Engineer: The target's only tryptophan sits on a strand beside a largely helical binding site. The protein is a type II toxin-antitoxin system RelE/ParE family toxin from Flavobacterium.

Its sequence is: MESKIIWSIDALKQLEDIHFFILFESKSISIADKVIDKIFESTAVLKTNPEIYKLDKLKTKNDGTFRTYFVYDFQISYRINTNIIQILRVRHNSRKPKDLK

The starting design, an 85-residue minibinder, is: DEFAEIIKEFMKDKAEFFEEFLEENPDKSPEEHIKFLESEIPYFDKIERYLESMDNSEQQEEYKDYMEEMKEFLEELVEKVKKNQ

Predicted starting complex, target first:
Amino acid sequence: MESKIIWSIDALKQLEDIHFFILFESKSISIADKVIDKIFESTAVLKTNPEIYKLDKLKTKNDGTFRTYFVYDFQISYRINTNIIQILRVRHNSRKPKDLK
Amino acid sequence: DEFAEIIKEFMKDKAEFFEEFLEENPDKSPEEHIKFLESEIPYFDKIERYLESMDNSEQQEEYKDYMEEMKEFLEELVEKVKKNQ
Repeated sequence: MESKIIWSIDALKQLEDIHFFILFESKSISIADKVIDKIFESTAVLKTNPEIYKLDKLKTKNDGTFRTYFVYDFQISYRINTNIIQILRVRHNSRKPKDLK
Repeated sequence: DEFAEIIKEFMKDKAEFFEEFLEENPDKSPEEHIKFLESEIPYFDKIERYLESMDNSEQQEEYKDYMEEMKEFLEELVEKVKKNQ
């Protein structure tokens, strides 16, 4: 049985900021739209394989339900809760001075 | 009522975001400002359609008022920029 994807309001707000950021930086609606599409499409696999991505090791008190992955330079964080997958955050992998990963 | 407070906070944050965009890009022509602002209006429809496809109608309904208010805000901002041409 497939899990239901639910986007937190914070994640939706962050997604809007990302879309405008990419539009502004690339000067291209097409590029901004494609990135948003890729982020949405990336969640489809979670419906059938919720544990496909790594545990979020930066999450203190992680009971094994918080996971994270990347689409381009954007990190998606989600939580598995019974038959619900909550998309918690979409954040740009901030400009790091070096290869701090 | 708690949800209404969440929506007010979203509207405030987004209004500030777009006002900052205009302030940070004074070199761009009014036509360029209009183009960027108008490009964000259809984006809200894209998100609504994604939420529908995910069978997330309860969340979509809660977010709908925010999306409609934000589209109206952006349309008004576009009209203000056009009048200043």

Analyst: All structures and changes in binding here are computed predictions, with no measurement to confirm them. Each round is compared with the baseline, the best design so far, and mutations are always in the binder.

Engineer: What does Y43F do in helix 2?

Analyst: It ranks about the same, so the baseline stays. The ring still lies against target E16, H19 and I36, while the hydrogen bond to the E16 backbone goes with the hydroxyl. That bond appears dispensable.

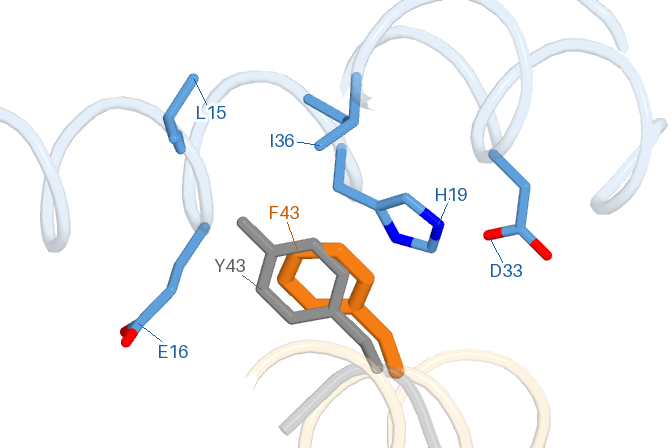
Y43F beside target L15, E16, H19 and I36, with the old side chain gray, the new one orange and target residues blue. In every panel, a dashed line is a polar contact in that particular model; some don't hold up in repeat predictions, and the text doesn't count them.

Engineer: And F36Q/Y50W/Q59L/Y63M?

Analyst: That ranks far worse and is dropped. The original residues, in helices 2 and 3, cover target F20, L23 and F24 and hydrogen-bond to target D37, E16 and the W7 backbone. The variant cannot be placed reliably, so its contacts are unknown, and no single mutation can be blamed.

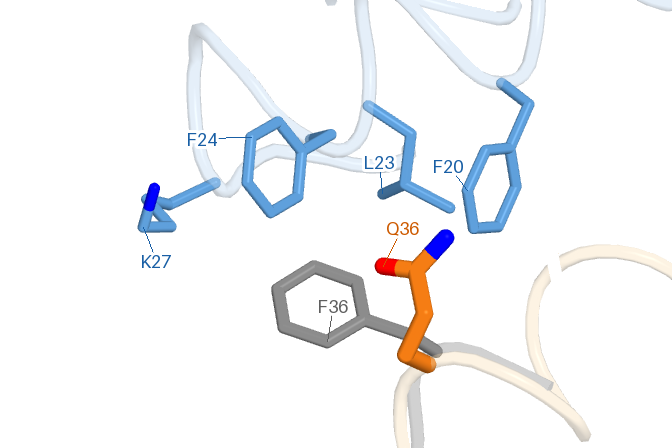
F36Q near target F20, L23, F24 and K27, with the variant laid onto the earlier pose.

Engineer: How does I6G/F36L/Y43F/M54L fare?

Analyst: It is superior by the score and becomes the baseline. In helix 1, binder G6 hardly reaches target I9, but binder F3 now meets it. In helix 2, L36 keeps target L23 and F24, F43 adds target L15, and L54 trades target W7 and F40 for I5. Binder Y50 switches its hydrogen bond from target D37 to W7. Y43F alone is neutral, so the gain presumably needs something from the others.

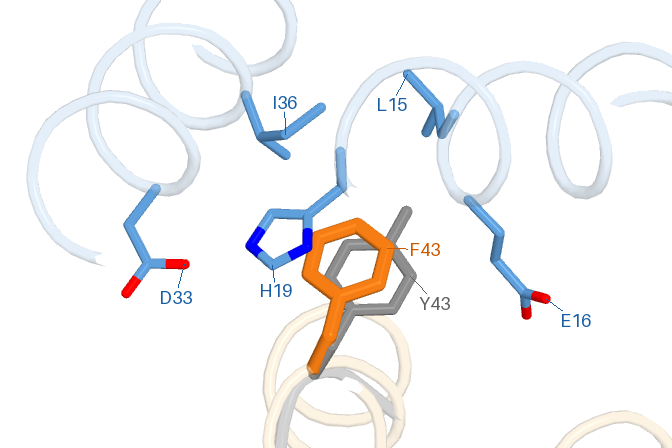
Y43F among target L15, E16, H19, D33 and I36.

Engineer: What about S39G, in helix 2?

Analyst: This is expected to be a stronger binder, and it is kept. Serine and glycine alike only graze target H19, L23 and I29, but binder L36 gains target F20. Removing the side chain may let the helix settle more snugly.

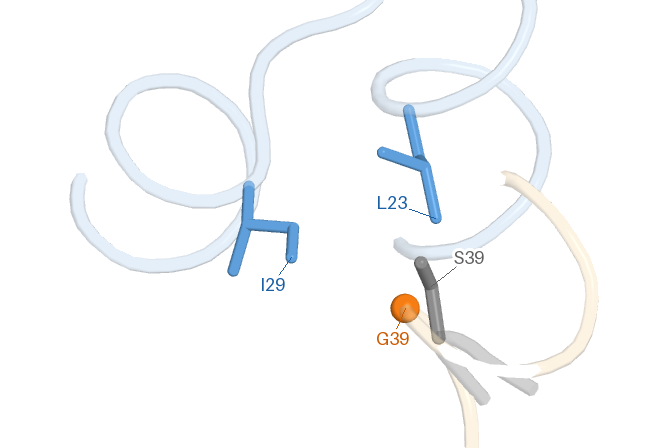
S39G near target L23 and I29.

Engineer: What happens with K14I/L51A?

Analyst: The pair ranks worse and is set aside. Binder position 14, in helix 1, loses its salt bridge to target D17, and A51, in helix 2, lacks leucine's faint contact with target W7 and L12. The pose shifts, and binder Y50 loses its bond to target W7. Either the missing charge or the missing bulk could be responsible.

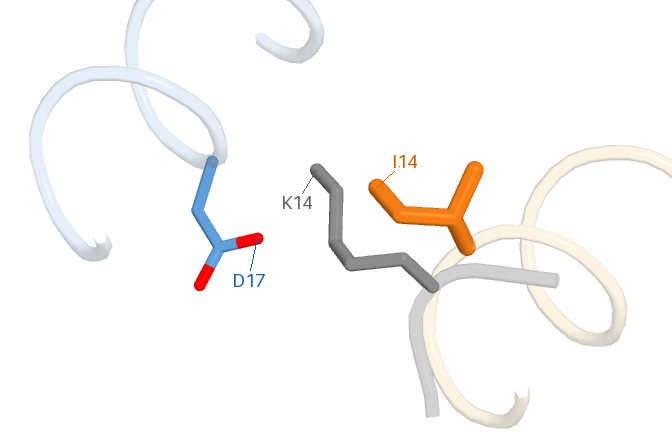
K14I near target D17, with the old binder laid onto the new pose.

Engineer: And D13A/K46I?

Analyst: It is far inferior by the score, so the baseline holds. Two salt bridges disappear, from binder D13 in helix 1 to target K13 and from binder K46 in helix 2 to target D37. I46 touches only target D33, whereas lysine's long chain also lies along I36 and F40. Binder Y50 loses its hydrogen bonds too, so the cost may go beyond charge.

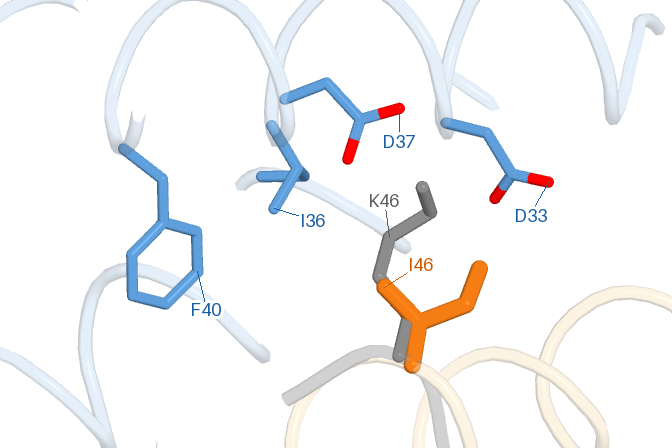
K46I beside target D33, I36, D37 and F40.

Engineer: How about Y50L/N56T?

Analyst: A much weaker binder is expected, and neither mutation stays. Binder Y50 rests on target W7 and F40 and hydrogen-bonds to W7 and T43. Leucine reaches target L12 and F40, but its side chain cannot make those bonds, a plausible cause. In the loop after helix 2, T56 loses only a light touch on target I5 and I6.

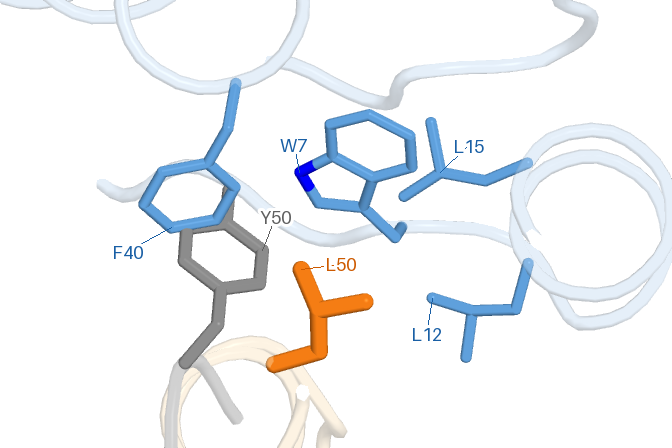
Y50L near target W7, L12, L15 and F40, with the old binder laid onto the new pose.

Engineer: What does L51F do, next door to Y50?

Analyst: It ranks better and is carried forward. Leucine only brushes target W7 and L12, while phenylalanine sits against both. The larger ring probably fills that hydrophobic space more fully. Elsewhere, binder K35 and E40 gain hydrogen bonds to the target backbone, and binder Y66 lets go of target E16.

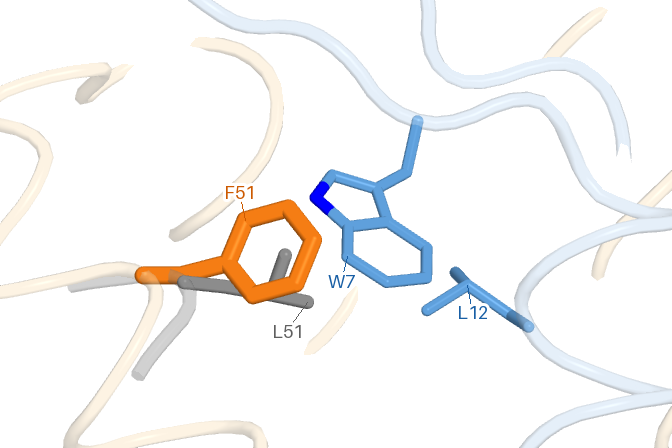
L51F beside target W7 and L12.

Engineer: And K46W/L54Y?

Analyst: This round ranks far worse, leaving the baseline unchanged. W46 keeps target F40 but gives up D33, I36 and the D37 salt bridge. Position 54 moves from target I5 to I6, and binder Y50 again loses its hydrogen bonds. Added bulk seems a poor substitute for those polar contacts.

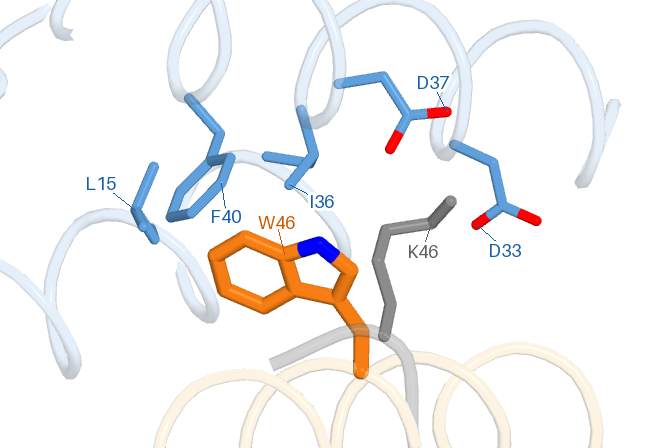
K46W among target L15, D33, I36, D37 and F40.

Engineer: Where does F21V/E32T land?

Analyst: It is inferior by the score and is discarded. Binder F21, in helix 1, spans target F20 and F24, whereas valine scarcely reaches F20. T32, in helix 2, loses just a marginal contact with target K27, so the missing aromatic packing is the likelier cause.

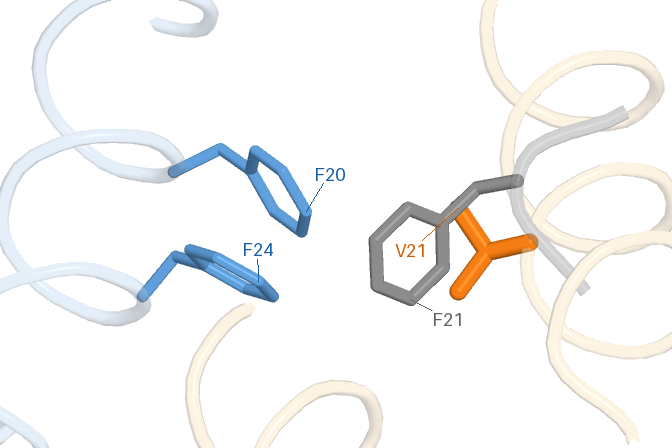
F21V beside target F20 and F24.

Engineer: What about L36T/E40L?

Analyst: It is expected to be a far weaker binder and is not kept. Binder L36 covers target L23 and F24, and binder E40 hydrogen-bonds to target H19 and the F20 backbone. No dependable pose emerges for the variant, but threonine is less hydrophobic and leucine cannot replace those bonds, so both could hurt.

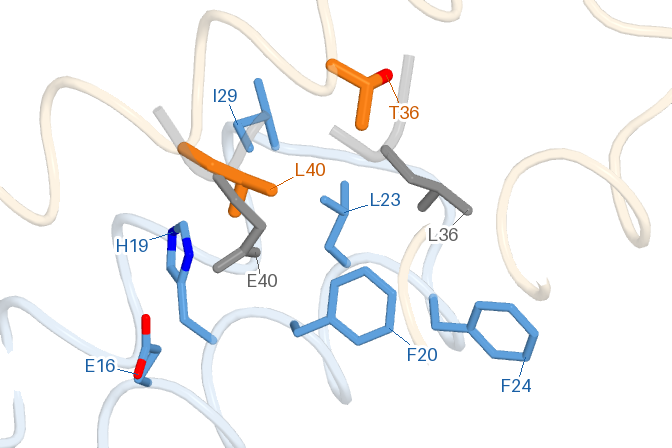
L36T/E40L near target E16, H19, F20, L23 and F24.

Engineer: And Q60N, in helix 3?

Analyst: It ranks worse, so glutamine stays. Neither side chain has a lasting contact with the target. Binder E40 loses its bond to the target F20 backbone while other packing appears, and the contacts don't clearly explain the result.

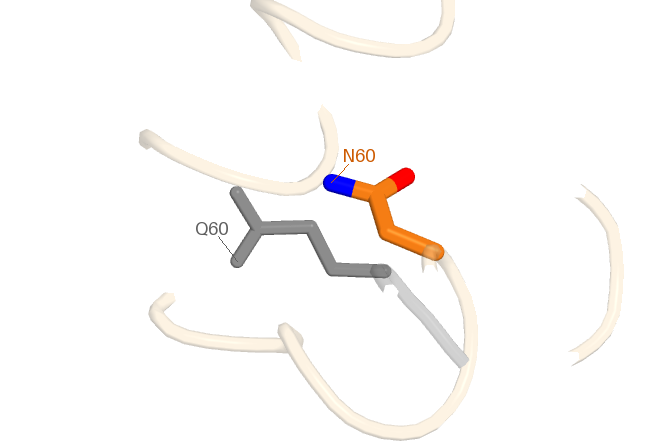
Q60N, with no target residue close enough to draw.

Engineer: How does E32M/L36I compare?

Analyst: It is about level by the score, and the baseline stands. M32 leans on target K27, which glutamate only skims, and binder I36 adds target F20 to L23 and F24. Extra contacts need not bring a predicted gain.

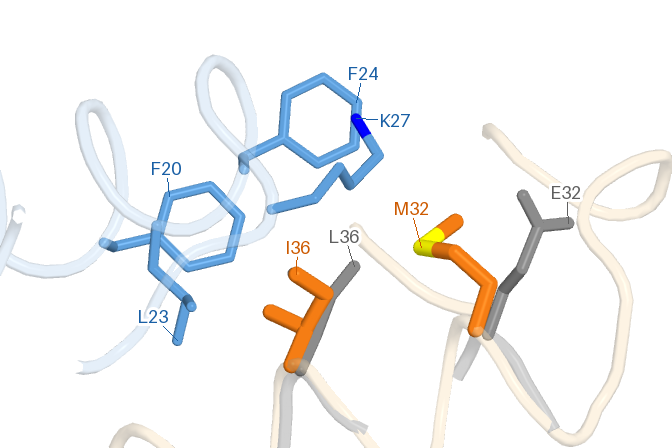
E32M/L36I beside target F20, L23, F24 and K27.

Engineer: What is the result of K46Y/Y50Q?

Analyst: It ranks far worse, and both mutations are dropped. Binder Y46 still meets target I36 and D37, but offers D37 a hydrogen bond in place of a salt bridge. Q50 keeps only target F40, losing the ring's contact with W7 and the bonds to W7 and T43. Binder F51 comes away from target W7 as well. The lost charge and the looser hold on that tryptophan may both contribute.

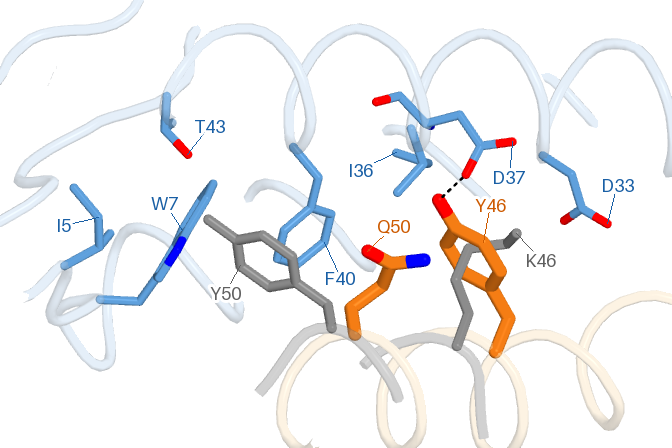
K46Y/Y50Q among target W7, I36, D37, F40 and T43.

Engineer: What comes of E38K/D55E?

Analyst: The pair ranks better and becomes the baseline. Neither position, in helix 2 and the following loop, holds a contact with the target before or after. Binder F10 gains target E16 while a few other contacts lapse, which leaves the improvement unexplained.

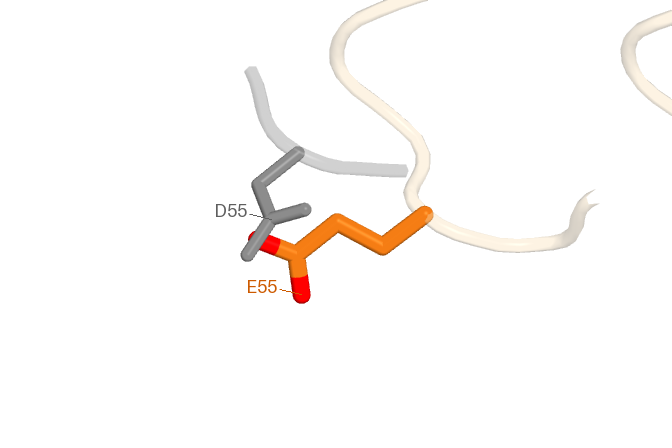
D55E, with the old binder laid onto the new pose and no target residue close enough to draw.

Engineer: And L36V/I47L, both in helix 2?

Analyst: A stronger binder is expected, so both are carried forward. Binder position 36 moves from target L23 and F24 to F20, while L47 only skims target L12 and F40, where isoleucine makes fuller contact. Binder E40 regains its hydrogen bond to the target F20 backbone. The smaller valine may let the helix sit better around F20, though the two mutations cannot be judged separately.

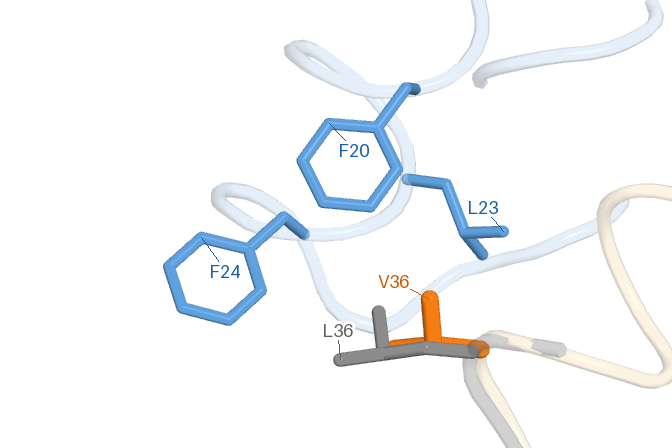
L36V beside target F20, L23 and F24.

Engineer: How does F3E/F10W/F17W/Y50W do?

Analyst: It is inferior by the score, and the baseline remains. In helix 1, E3 nearly loses the contact that phenylalanine makes with target I9, W10 adds target L12, and W17 stays against target F20. In helix 2, W50 lies on target W7 and F40 but lacks tyrosine's hydrogen bond to the W7 backbone. The larger rings apparently fail to make up for that bond and for a charge placed beside hydrophobic I9.

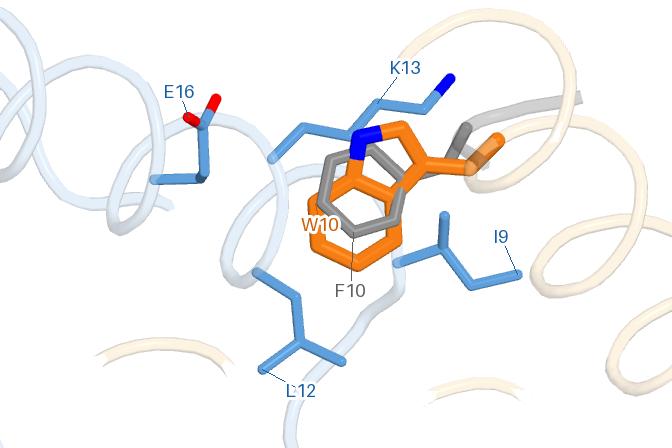
F10W near target I9, L12, K13 and E16.

Engineer: What about I7K/F10W/K28R/G39A?

Analyst: That ranks far worse and is set aside. Binder K7 hardly meets target I9, which isoleucine covers. W10 spreads over target I9, L12, K13 and E16 and hydrogen-bonds to E16, while R28, in a loop, keeps target F24. A39, like glycine, only grazes target L23 and I29. Binder K35 and Y50 both lose their bonds to the target backbone. The new charge at position 7 or the extra methyl at 39 might disturb the fit, but neither is tested alone.

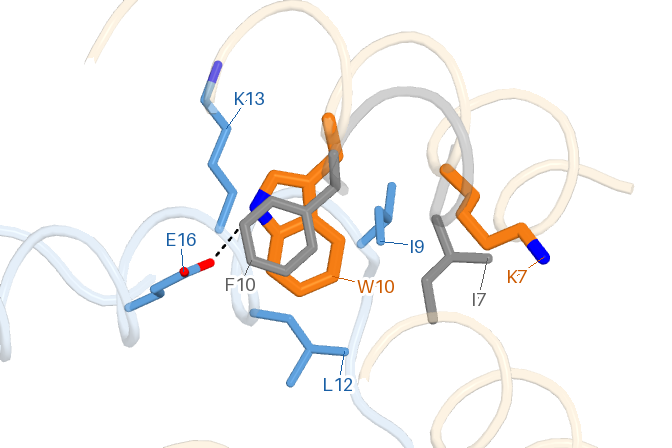
I7K/F10W near target I9, L12, K13 and E16.

Engineer: Which design is the best overall?

Analyst: The baseline reached with L36V/I47L, which differs from the start by I6G/F36V/E38K/S39G/Y43F/I47L/L51F/M54L/D55E. It ranks far better than the starting design, and its interface is predicted with confidence.

Its sequence is: DEFAEGIKEFMKDKAEFFEEFLEENPDKSPEEHIKVLKGEIPFFDKLERYFESLENSEQQEEYKDYMEEMKEFLEELVEKVKKNQ

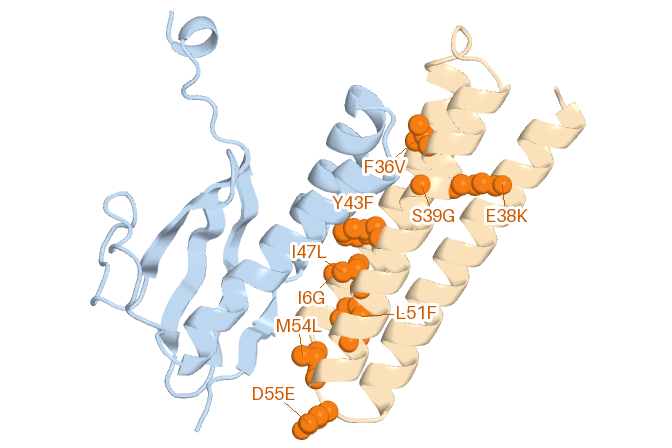
The whole final complex, with the target pale blue, the binder pale orange and the side chains that differ from the start as orange spheres.

Engineer: So what does this target want from a binder?

Analyst: The predictions favor hydrophobic cover from two helices, with a few well-placed polar groups. In helix 1, binder F3 and I7 cover target I9, F10 lies along target K13 and E16, and the rings of F17 and F21 meet target F20, with F21 also reaching F24. Binder K14 supplies a positive charge for target E16 and D17.

In helix 2, they favor lysine at 46 to pair with target D37, tyrosine at 50 to both cover and hydrogen-bond target W7, and glutamate at 40 to bond with target H19 and the F20 backbone. The ring at 43 does as well without its hydroxyl. Position 36 suits an aliphatic side chain such as valine. Single mutations support glycine over serine at 39 and phenylalanine over leucine at 51, although F51 is not among the final design's firm contacts.

The predictions argue against replacing binder K46 or Y50, removing the charge at 14 or 40, shrinking F21, placing a polar residue at 36, or putting charges at 3 and 7. Each of those warnings comes from rounds with several mutations, and those for K46 and Y50 have the most support, since every variant replacing either one ranks worse, even with a larger side chain.